The target is the transcriptional activator FlhC from an unclassified Acidovorax: MQLAKLEQLQYARELIQAKLRLSIVAALTDLTLEPLRKMWKEIHGERSPNGKLPESALSYVKTVQMVRNLSAIVLLHQRLHKTKEIQPRTLLQTWHAHNALLGQVDPSNVLDINAAYYALRDVRSNLLTVMQCNNCRISYIYDRELSLTSHCPYCKGE

The starting binder is a nanobody, numbered sequentially along the chain shown: QVQLVESGGGLVQSGDSLRLSCTASGRSVKNDVMGWYRQAPGKRRELVADILLESLIVYADSVKGRFTISRDNTKDTVYLQMNSLKPEDTAVYYCNAFSLLVLPEYWGKGTQVTVSS

In silico complex, binder last:
């Protein structure tokens, strides 16, 4: 077994422990779905969820607090890893750090890893933009069609 | 409303060690990403090391194994232990505080490190 494949299997385990969707785990680790399904059942004691699932950051945005949390994950990923590219390590480190830091302030800031992934992916793909507030200078995620991002989620200055 | 004051820079010989300190005032920085950056003459500022709460640490490849970042949140202080210094480490070293909760990113005024061959 190549050491690189063993490393990707270890990442797959961590991502599955965090309940990242298996199609995303497969894409990030370059593993096929069959071993991942077996691993999911081994870890969680049940089959992975199926059915219609959210597939965009916007599907998670129901509150201004969620805009702040998704903005925080995007900014933290760029700060810690200096890249928009998403790898198992960068996602896991950023997500763990976000939840440890902001979840310590308020448990409702604890973020679903799938929401974190989609925010990072959608910014990388330019489906979401990052704007800087003219009043408080904090950067946040923005979509022209999403009213929850029409004002700065931190200072309400717009 | 954070002031960052660096200390510990100086002139040293190749192979020597230095320890930089950066003390924050104005508010606690315990929940900030704290970092050390450096800028040599004619070059852009580059990351040396970042440290987040709970010891998530990132190093530039050029300093891995030689430099160690640490922090003491009871003193709002971040440190950079620089071992096996090389002439290419010569730069002004800046302390940085990055917060997700408050604006903006804060920079110290820098401390000069000069490594002679």
């Amino acid at each position: 077994m190549q050491l690189a494949k063993l490393e990707q299997l270890q990442y797959a385990r961590e991502l599955i422990q965090a309940k990242l969707r298996l199609s995303i785990v497969a894409a990030l680790t370059d593993l096929t779905l069959e071993p991942l399904r077996k691993m999911w059942k081994e870890i969680h004691g049940e089959r992975s969820p199926n059915g219609k699932l959210p597939e965009s950051a916007l599907s998670y945005v129901k509150t201004v607090q969620m805009v702040r949390n998704l903005s925080a994950i995007v900014l933290l990923h760029q700060r810690l890893h200096k890249t928009k590219e998403i790898q198992p390590r960068t996602l896991l480190q950023t997500w763990h750090a976000h939840n440890a830091l902001l979840g310590q302030v308020d448990p409702s800031n604890v973020l679903d890893i799938n929401a974190a992934y989609y925010a990072l992916r959608d910014v990388r793909s330019n489906l979401l933009t990052v704007m800087q507030c003219n009043n408080c200078r904090i950067s946040y995620i923005y979509d022209r069609e999403l009213s929850l991002t029409s004002h700065c989620p931190y200072c309400k200055g717009e | 409303q954070v002031q960052l004051v660096e200390s510990g820079g100086g002139l040293v010989q190749s192979g020597d060690s230095l320890r930089l300190s950066c003390t924050a005032s104005g508010r606690s920085v315990k929940n900030d990403v704290m970092g050390w950056y450096r800028q040599a003459p004619g070059k852009r500022r580059e990351l040396v090391a970042d440290i987040l709460l709970e010891s998530l640490i990132v190093y530039a490849d050029s300093v891995k194994g030689r430099f160690t970042i640490s922090r003491d949140n009871t003193k709002d202080t971040v440190y950079l232990q620089m071992n096996s210094l090389k002439p290419e480490d010569t730069a002004v070293y800046y302390c940085n505080a990055f917060s997700l909760l408050v604006l903006p990113e804060y920079w110290g005024k820098g401390t000069q490190v000069t490594v002679s061959s």

All structures and binding outcomes here are computed predictions, not measurements.

The first variant makes three CDR3 substitutions: N96Y, F98E and L103F. Binder Asn96 hydrogen-bonds to target Arg79, Phe98 rests against that arginine, and Leu103 against target Ile138. Owing to these changes, the modeled complex weakens greatly, with no reliable pose to inspect. Disturbed packing around Arg79 may contribute. The starting design remains the current lead.

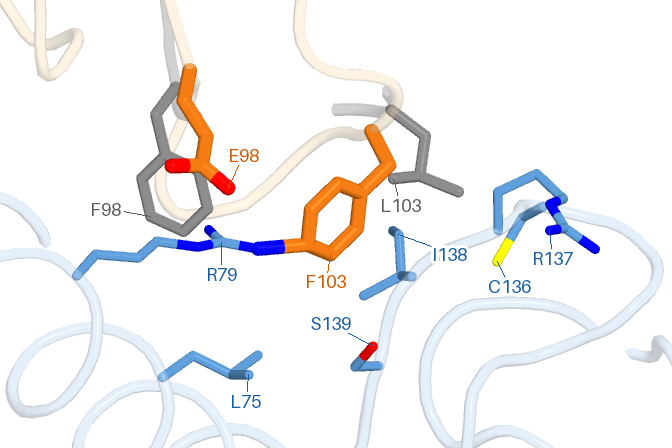
L103F and F98E, with old side chains gray, new ones orange, and target residues including Arg79 and Ile138 blue. The close-ups each come from a single predicted structure, whose polar contacts are dashed; some don't hold up in repeat predictions, and the text doesn't count them.

Next come D50S, L56Q and E105Y. Binder Asp50 forms salt bridges with target Arg79 and Lys82, Glu105 also pairs with Arg79, and Leu56 contacts target Leu80 and Gln93. Upon these substitutions, the complex is predicted to form far less readily. Its geometry is uncertain, but removing two acids from a basic patch is a plausible cause.

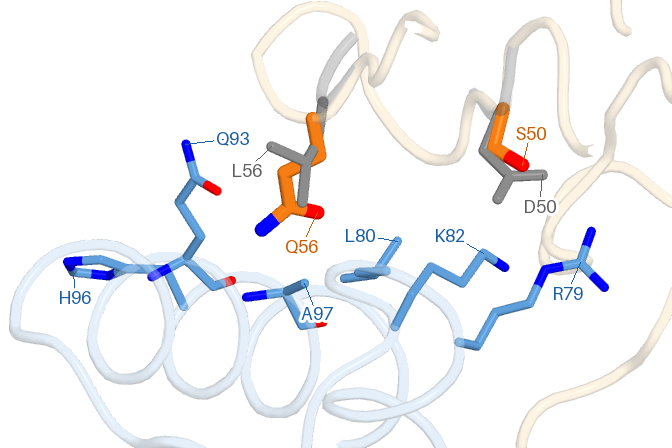
L56Q and D50S, overlaid on the earlier pose, near target Arg79, Leu80 and Lys82.

N31Q alters a CDR1 residue lying against target Leu101, and V58T a CDR2 residue grazing target Leu80. Looking at this pair, the computed binding verdict is neutral. Thr58 hydrogen-bonds to the Leu80 backbone, but Gln31 only brushes the target and binder Leu103 leaves target Ile138, so the effects may cancel. Neither substitution is kept.

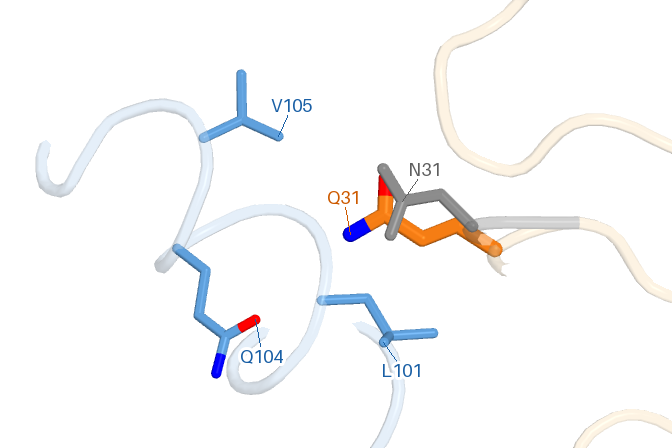
N31Q beside target Leu101, Gln104 and Val105.

F98I and L103I put isoleucine in place of the residues touching target Arg79 and Ile138. The pair is a large predicted loss for binding, and no dependable pose emerges. Both positions stay hydrophobic, which suggests that shape matters: isoleucine branches close to the backbone and may fit this loop poorly.

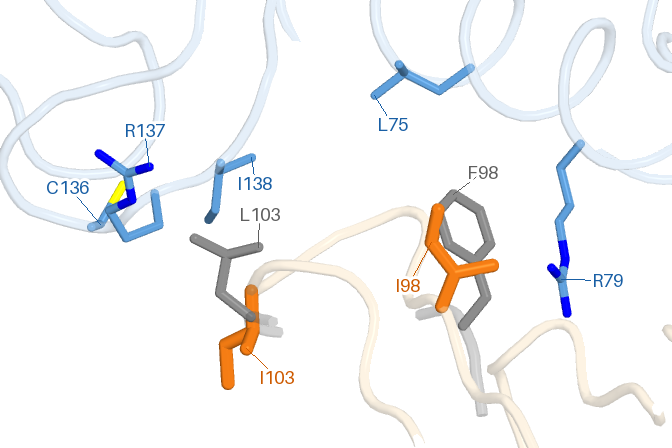
L103I and F98I near target Leu75, Arg79 and Ile138.

N96Q and F98W enlarge two binder residues that contact target Arg79. If they are engineered in, the target is expected to find the binder an essentially unchanged partner. Gln96 keeps the hydrogen bond and Trp98 also reaches target Leu75 and Leu76, but binder Glu105 loses its salt bridge, perhaps offsetting the added packing. The current lead stands.

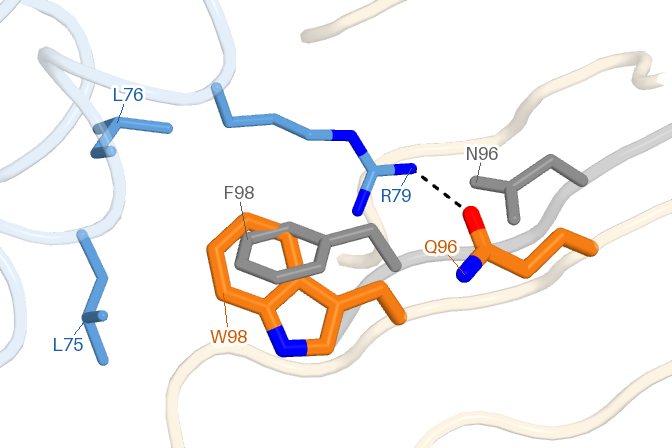
F98W and N96Q with target Leu75, Leu76 and Arg79.

N31F and L101E replace the binder residues resting on target Leu101 and Leu102, respectively. After these substitutions, the binder shows a predicted loss in affinity relative to the current lead. It cannot be placed with confidence, though a charged glutamate would probably be costly to bury among leucines.

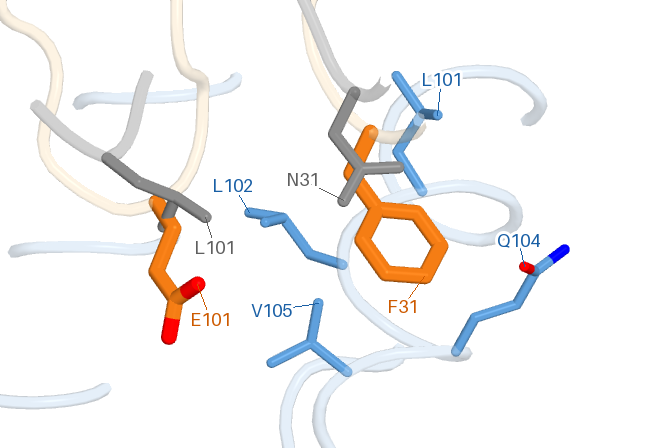
L101E and N31F near target Leu101, Leu102 and Val105.

L56H changes the leucine touching target Leu80 and Gln93, and L101I the one touching target Leu102. With these substitutions, the modeled complex stays about as stable as before. His56 shifts to target Ala97, hydrogen-bonding to its backbone, while Ile101 preserves the Leu102 contact. These look like even trades, and neither is carried forward.

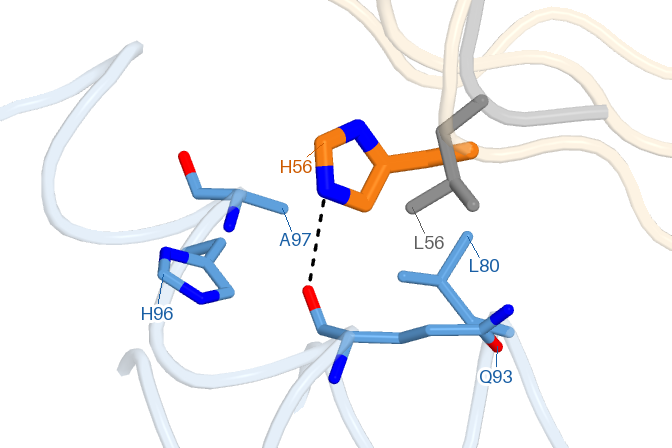
L56H among target Leu80, Gln93 and Ala97.

N31L and N96D replace two asparagines, one against target Leu101 and the other hydrogen-bonded to target Arg79. Upon this change, the complex is predicted to form far more readily. Asp96 makes a salt bridge with Arg79, and binder Leu31 and Leu53 both meet target Leu101, although binder Leu103 leaves target Ile138. Charge pairing and a better hydrophobic match could each contribute. This variant becomes the current lead.

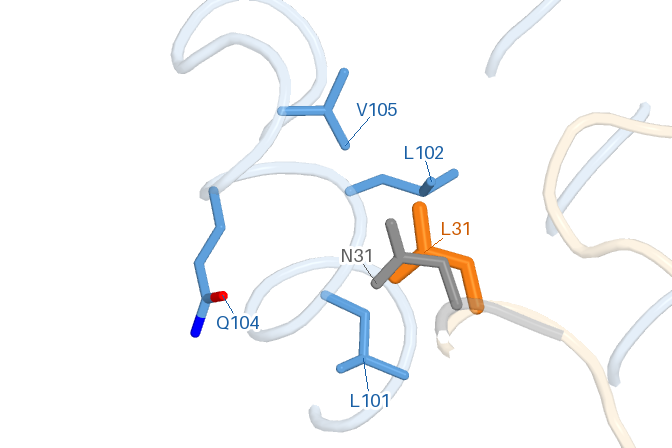
N31L beside target Leu101, Leu102 and Val105.

L53M alters that new contact with target Leu101, while L100G removes a side chain nestled among target Leu76, Leu101 and Leu102. Looking at the two together, the computed verdict is strongly unfavorable. No trustworthy pose results, but glycine likely leaves a hydrophobic gap and loosens CDR3.

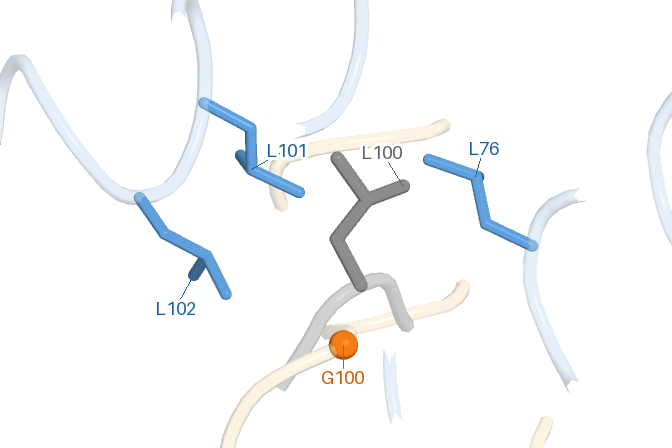
L100G with target Leu76, Leu101 and Leu102.

The next variant combines L31F, F98Q and L100F. Binder Leu31 touches target Leu101, Phe98 covers target Leu75, Leu76 and Arg79, and Leu100 sits in the target's leucine cluster. The combination is a large predicted loss for binding. Gln98 hydrogen-bonds to Arg79 but gives up the packing, and Phe100 moves onto the surface Phe98 covered. Although Phe31 still meets target Leu101, the cluster may be less well filled.

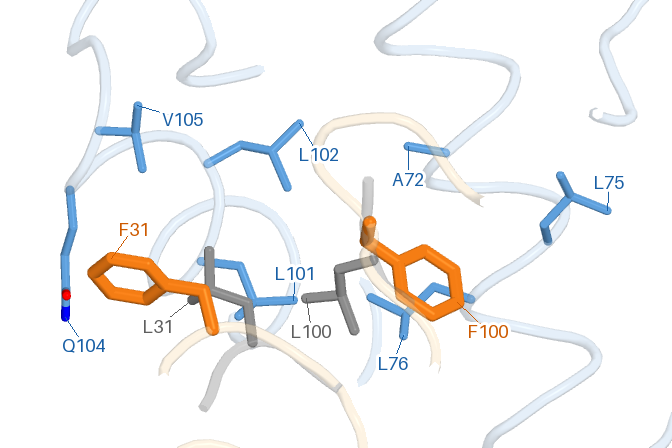
L100F and L31F near target Leu75, Leu76 and Leu101.

L101Q replaces the leucine on target Leu102, and P104R a proline with no consistent target contact. If both are built in, the target is expected to find the binder a tighter partner. Gln101 only skims the surface, as does Arg104 along target Cys136 to Ile138, so their own contacts hardly explain the gain. New packing elsewhere, including binder Leu103 on target Arg68, may help. This variant is now the current lead.

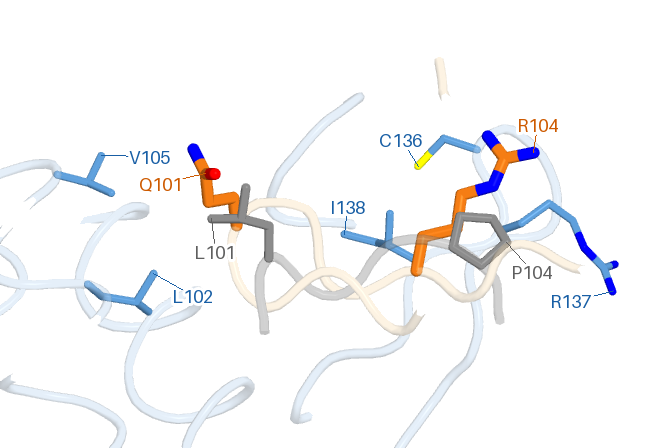
L101Q and P104R with target Leu102, Val105 and Cys136 to Ile138.

G35Q, D96Q and L103W follow. Binder Gly35 grazes target Arg79, and Asp96 pairs with its charge. Binder Leu103 lies against target Arg68, Ser71, Ala72 and Leu75 and shares a backbone hydrogen bond with target Ser139. After these substitutions, predicted affinity falls far below that of the current lead. Without a credible pose, the missing charge and crowding by larger side chains are both suspects.

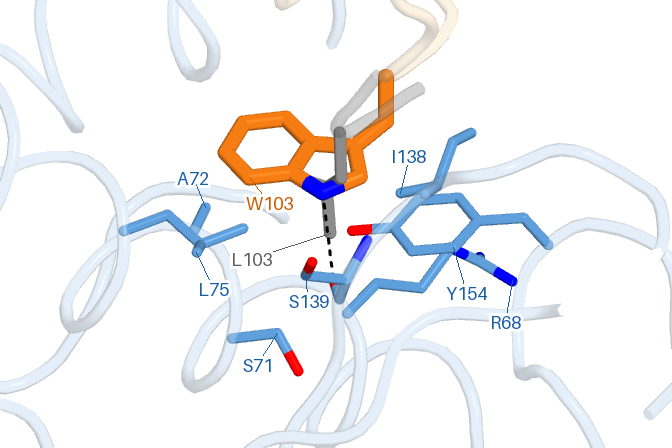
L103W among target Arg68, Ala72, Leu75 and Ser139.

In L53T, Q101L and E105D, the outgoing leucine has no lasting contact, the glutamine brushes target Leu102 and Val105, and the glutamate pairs with target Arg79. Owing to these substitutions, the modeled complex strengthens. The restored binder Leu101 packs against target Leu102, and its backbone hydrogen-bonds to target Tyr154, a plausible source of the gain. Asp105 keeps the Arg79 salt bridge, binder Asp50 loses its own to that arginine, and Thr53 stays clear. All three substitutions pass into the current lead.

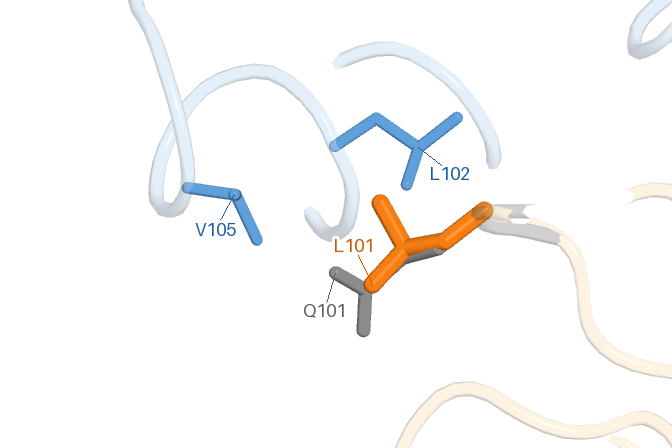
Q101L beside target Leu102 and Val105.

L103W enlarges the leucine against target Ser71, Ala72 and Leu75, while R104E replaces an arginine that lies on target Arg137 and Ile138 and hydrogen-bonds to the target's Cys136 backbone. Upon these substitutions, the complex is predicted to form much less readily. Glu104 scarcely reaches Cys136, even though an acid might seem a better neighbor for Arg137. Trp103 finds contacts, but binder Leu52, Phe98 and Leu100 lose packing on target Leu75 or Leu76, suggesting that its bulk displaces them.

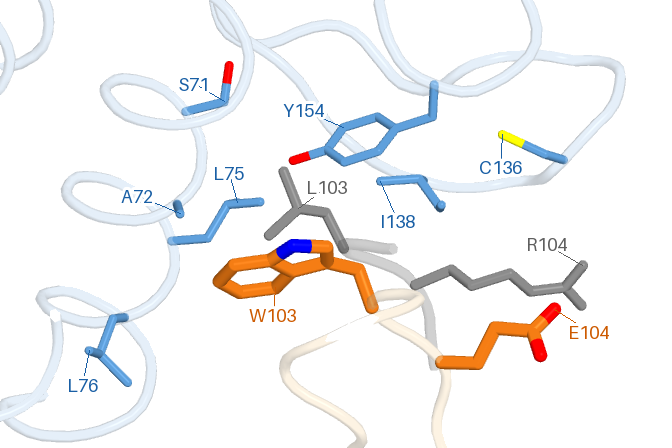
L103W and R104E near target Leu75, Cys136, Ile138 and Tyr154.

L31M changes the leucine on target Leu101, and F98L the ring on target Leu75 and Arg79. Looking at this variant, the computed verdict is neutral. Met31 loses steady contact and Leu98 holds only Arg79, but binder Leu101 and Leu103 gain packing that may compensate. The current lead is retained.

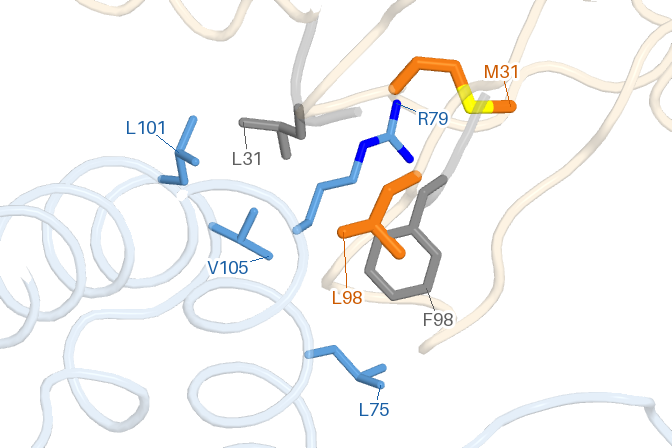
F98L and L31M with target Leu75, Arg79 and Leu101.

Another variant carries L52I, L100N and D105S. Binder Leu52 touches target Leu76, Leu80 and Leu101; binder Leu100 touches target Leu76 and Leu102; and binder Asp105 pairs with target Arg79. The set is a large predicted loss for binding. Neither Ile52 nor Asn100 reaches Leu76, and Ser105 offers Arg79 only a hydrogen bond, so both packing and charge pairing probably suffer.

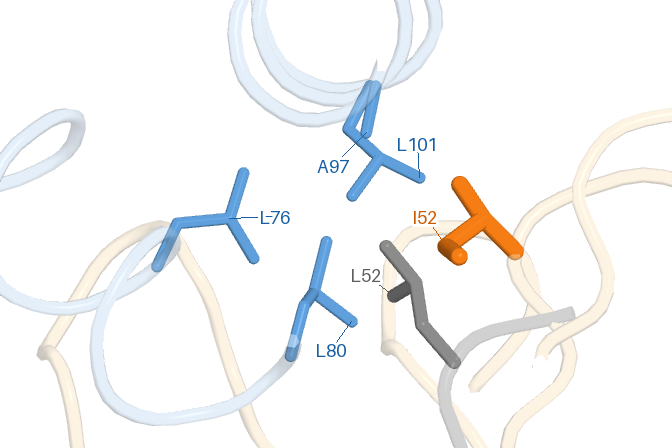
L52I among target Leu76, Leu80, Ala97 and Leu101.

The best design overall carries N31L, L53T, N96D, P104R and E105D, has a confidently modeled interface, and is predicted to bind far better than the start: QVQLVESGGGLVQSGDSLRLSCTASGRSVKLDVMGWYRQAPGKRRELVADILTESLIVYADSVKGRFTISRDNTKDTVYLQMNSLKPEDTAVYYCDAFSLLVLRDYWGKGTQVTVSS

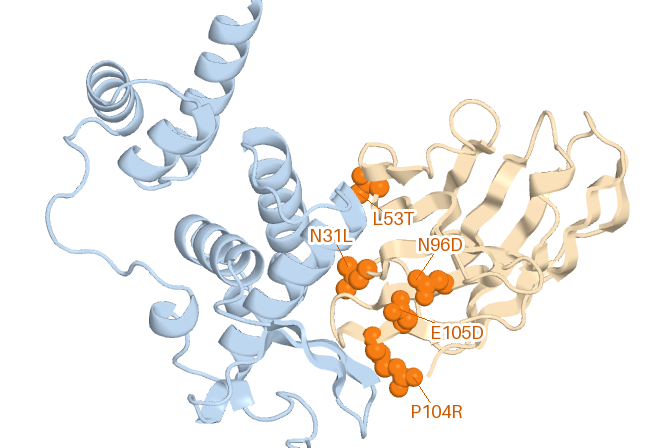
The final complex, with the target pale blue, the binder pale orange and side chains that differ from the start as orange spheres.

The predictions favor a binder that covers FlhC's helical leucines and brings acids to the basic residues beside them, though no substitution is tested alone. Binder Asp96 and Asp105 pair with target Arg79, and binder Asp50 with target Lys82. Leucines at binder positions 31, 52, 56, 100 and 101 cover target Leu76, Leu80, Leu101 and Leu102, with some latitude at 31, 56 and 101. Position 98 suits phenylalanine, with tryptophan or leucine tolerated. Binder Leu103 fits against target Ala72 and Leu75 while its backbone bonds to target Ser139, and binder Arg104 lies along the same target strand despite a nearby like charge.

The predictions argue against removing the acids, placing glycine, asparagine or phenylalanine at 100, making 98 polar, or putting an acid at 101 or 104. Every variant that replaces Leu103, whether with isoleucine or an aromatic residue, is also predicted to bind far worse.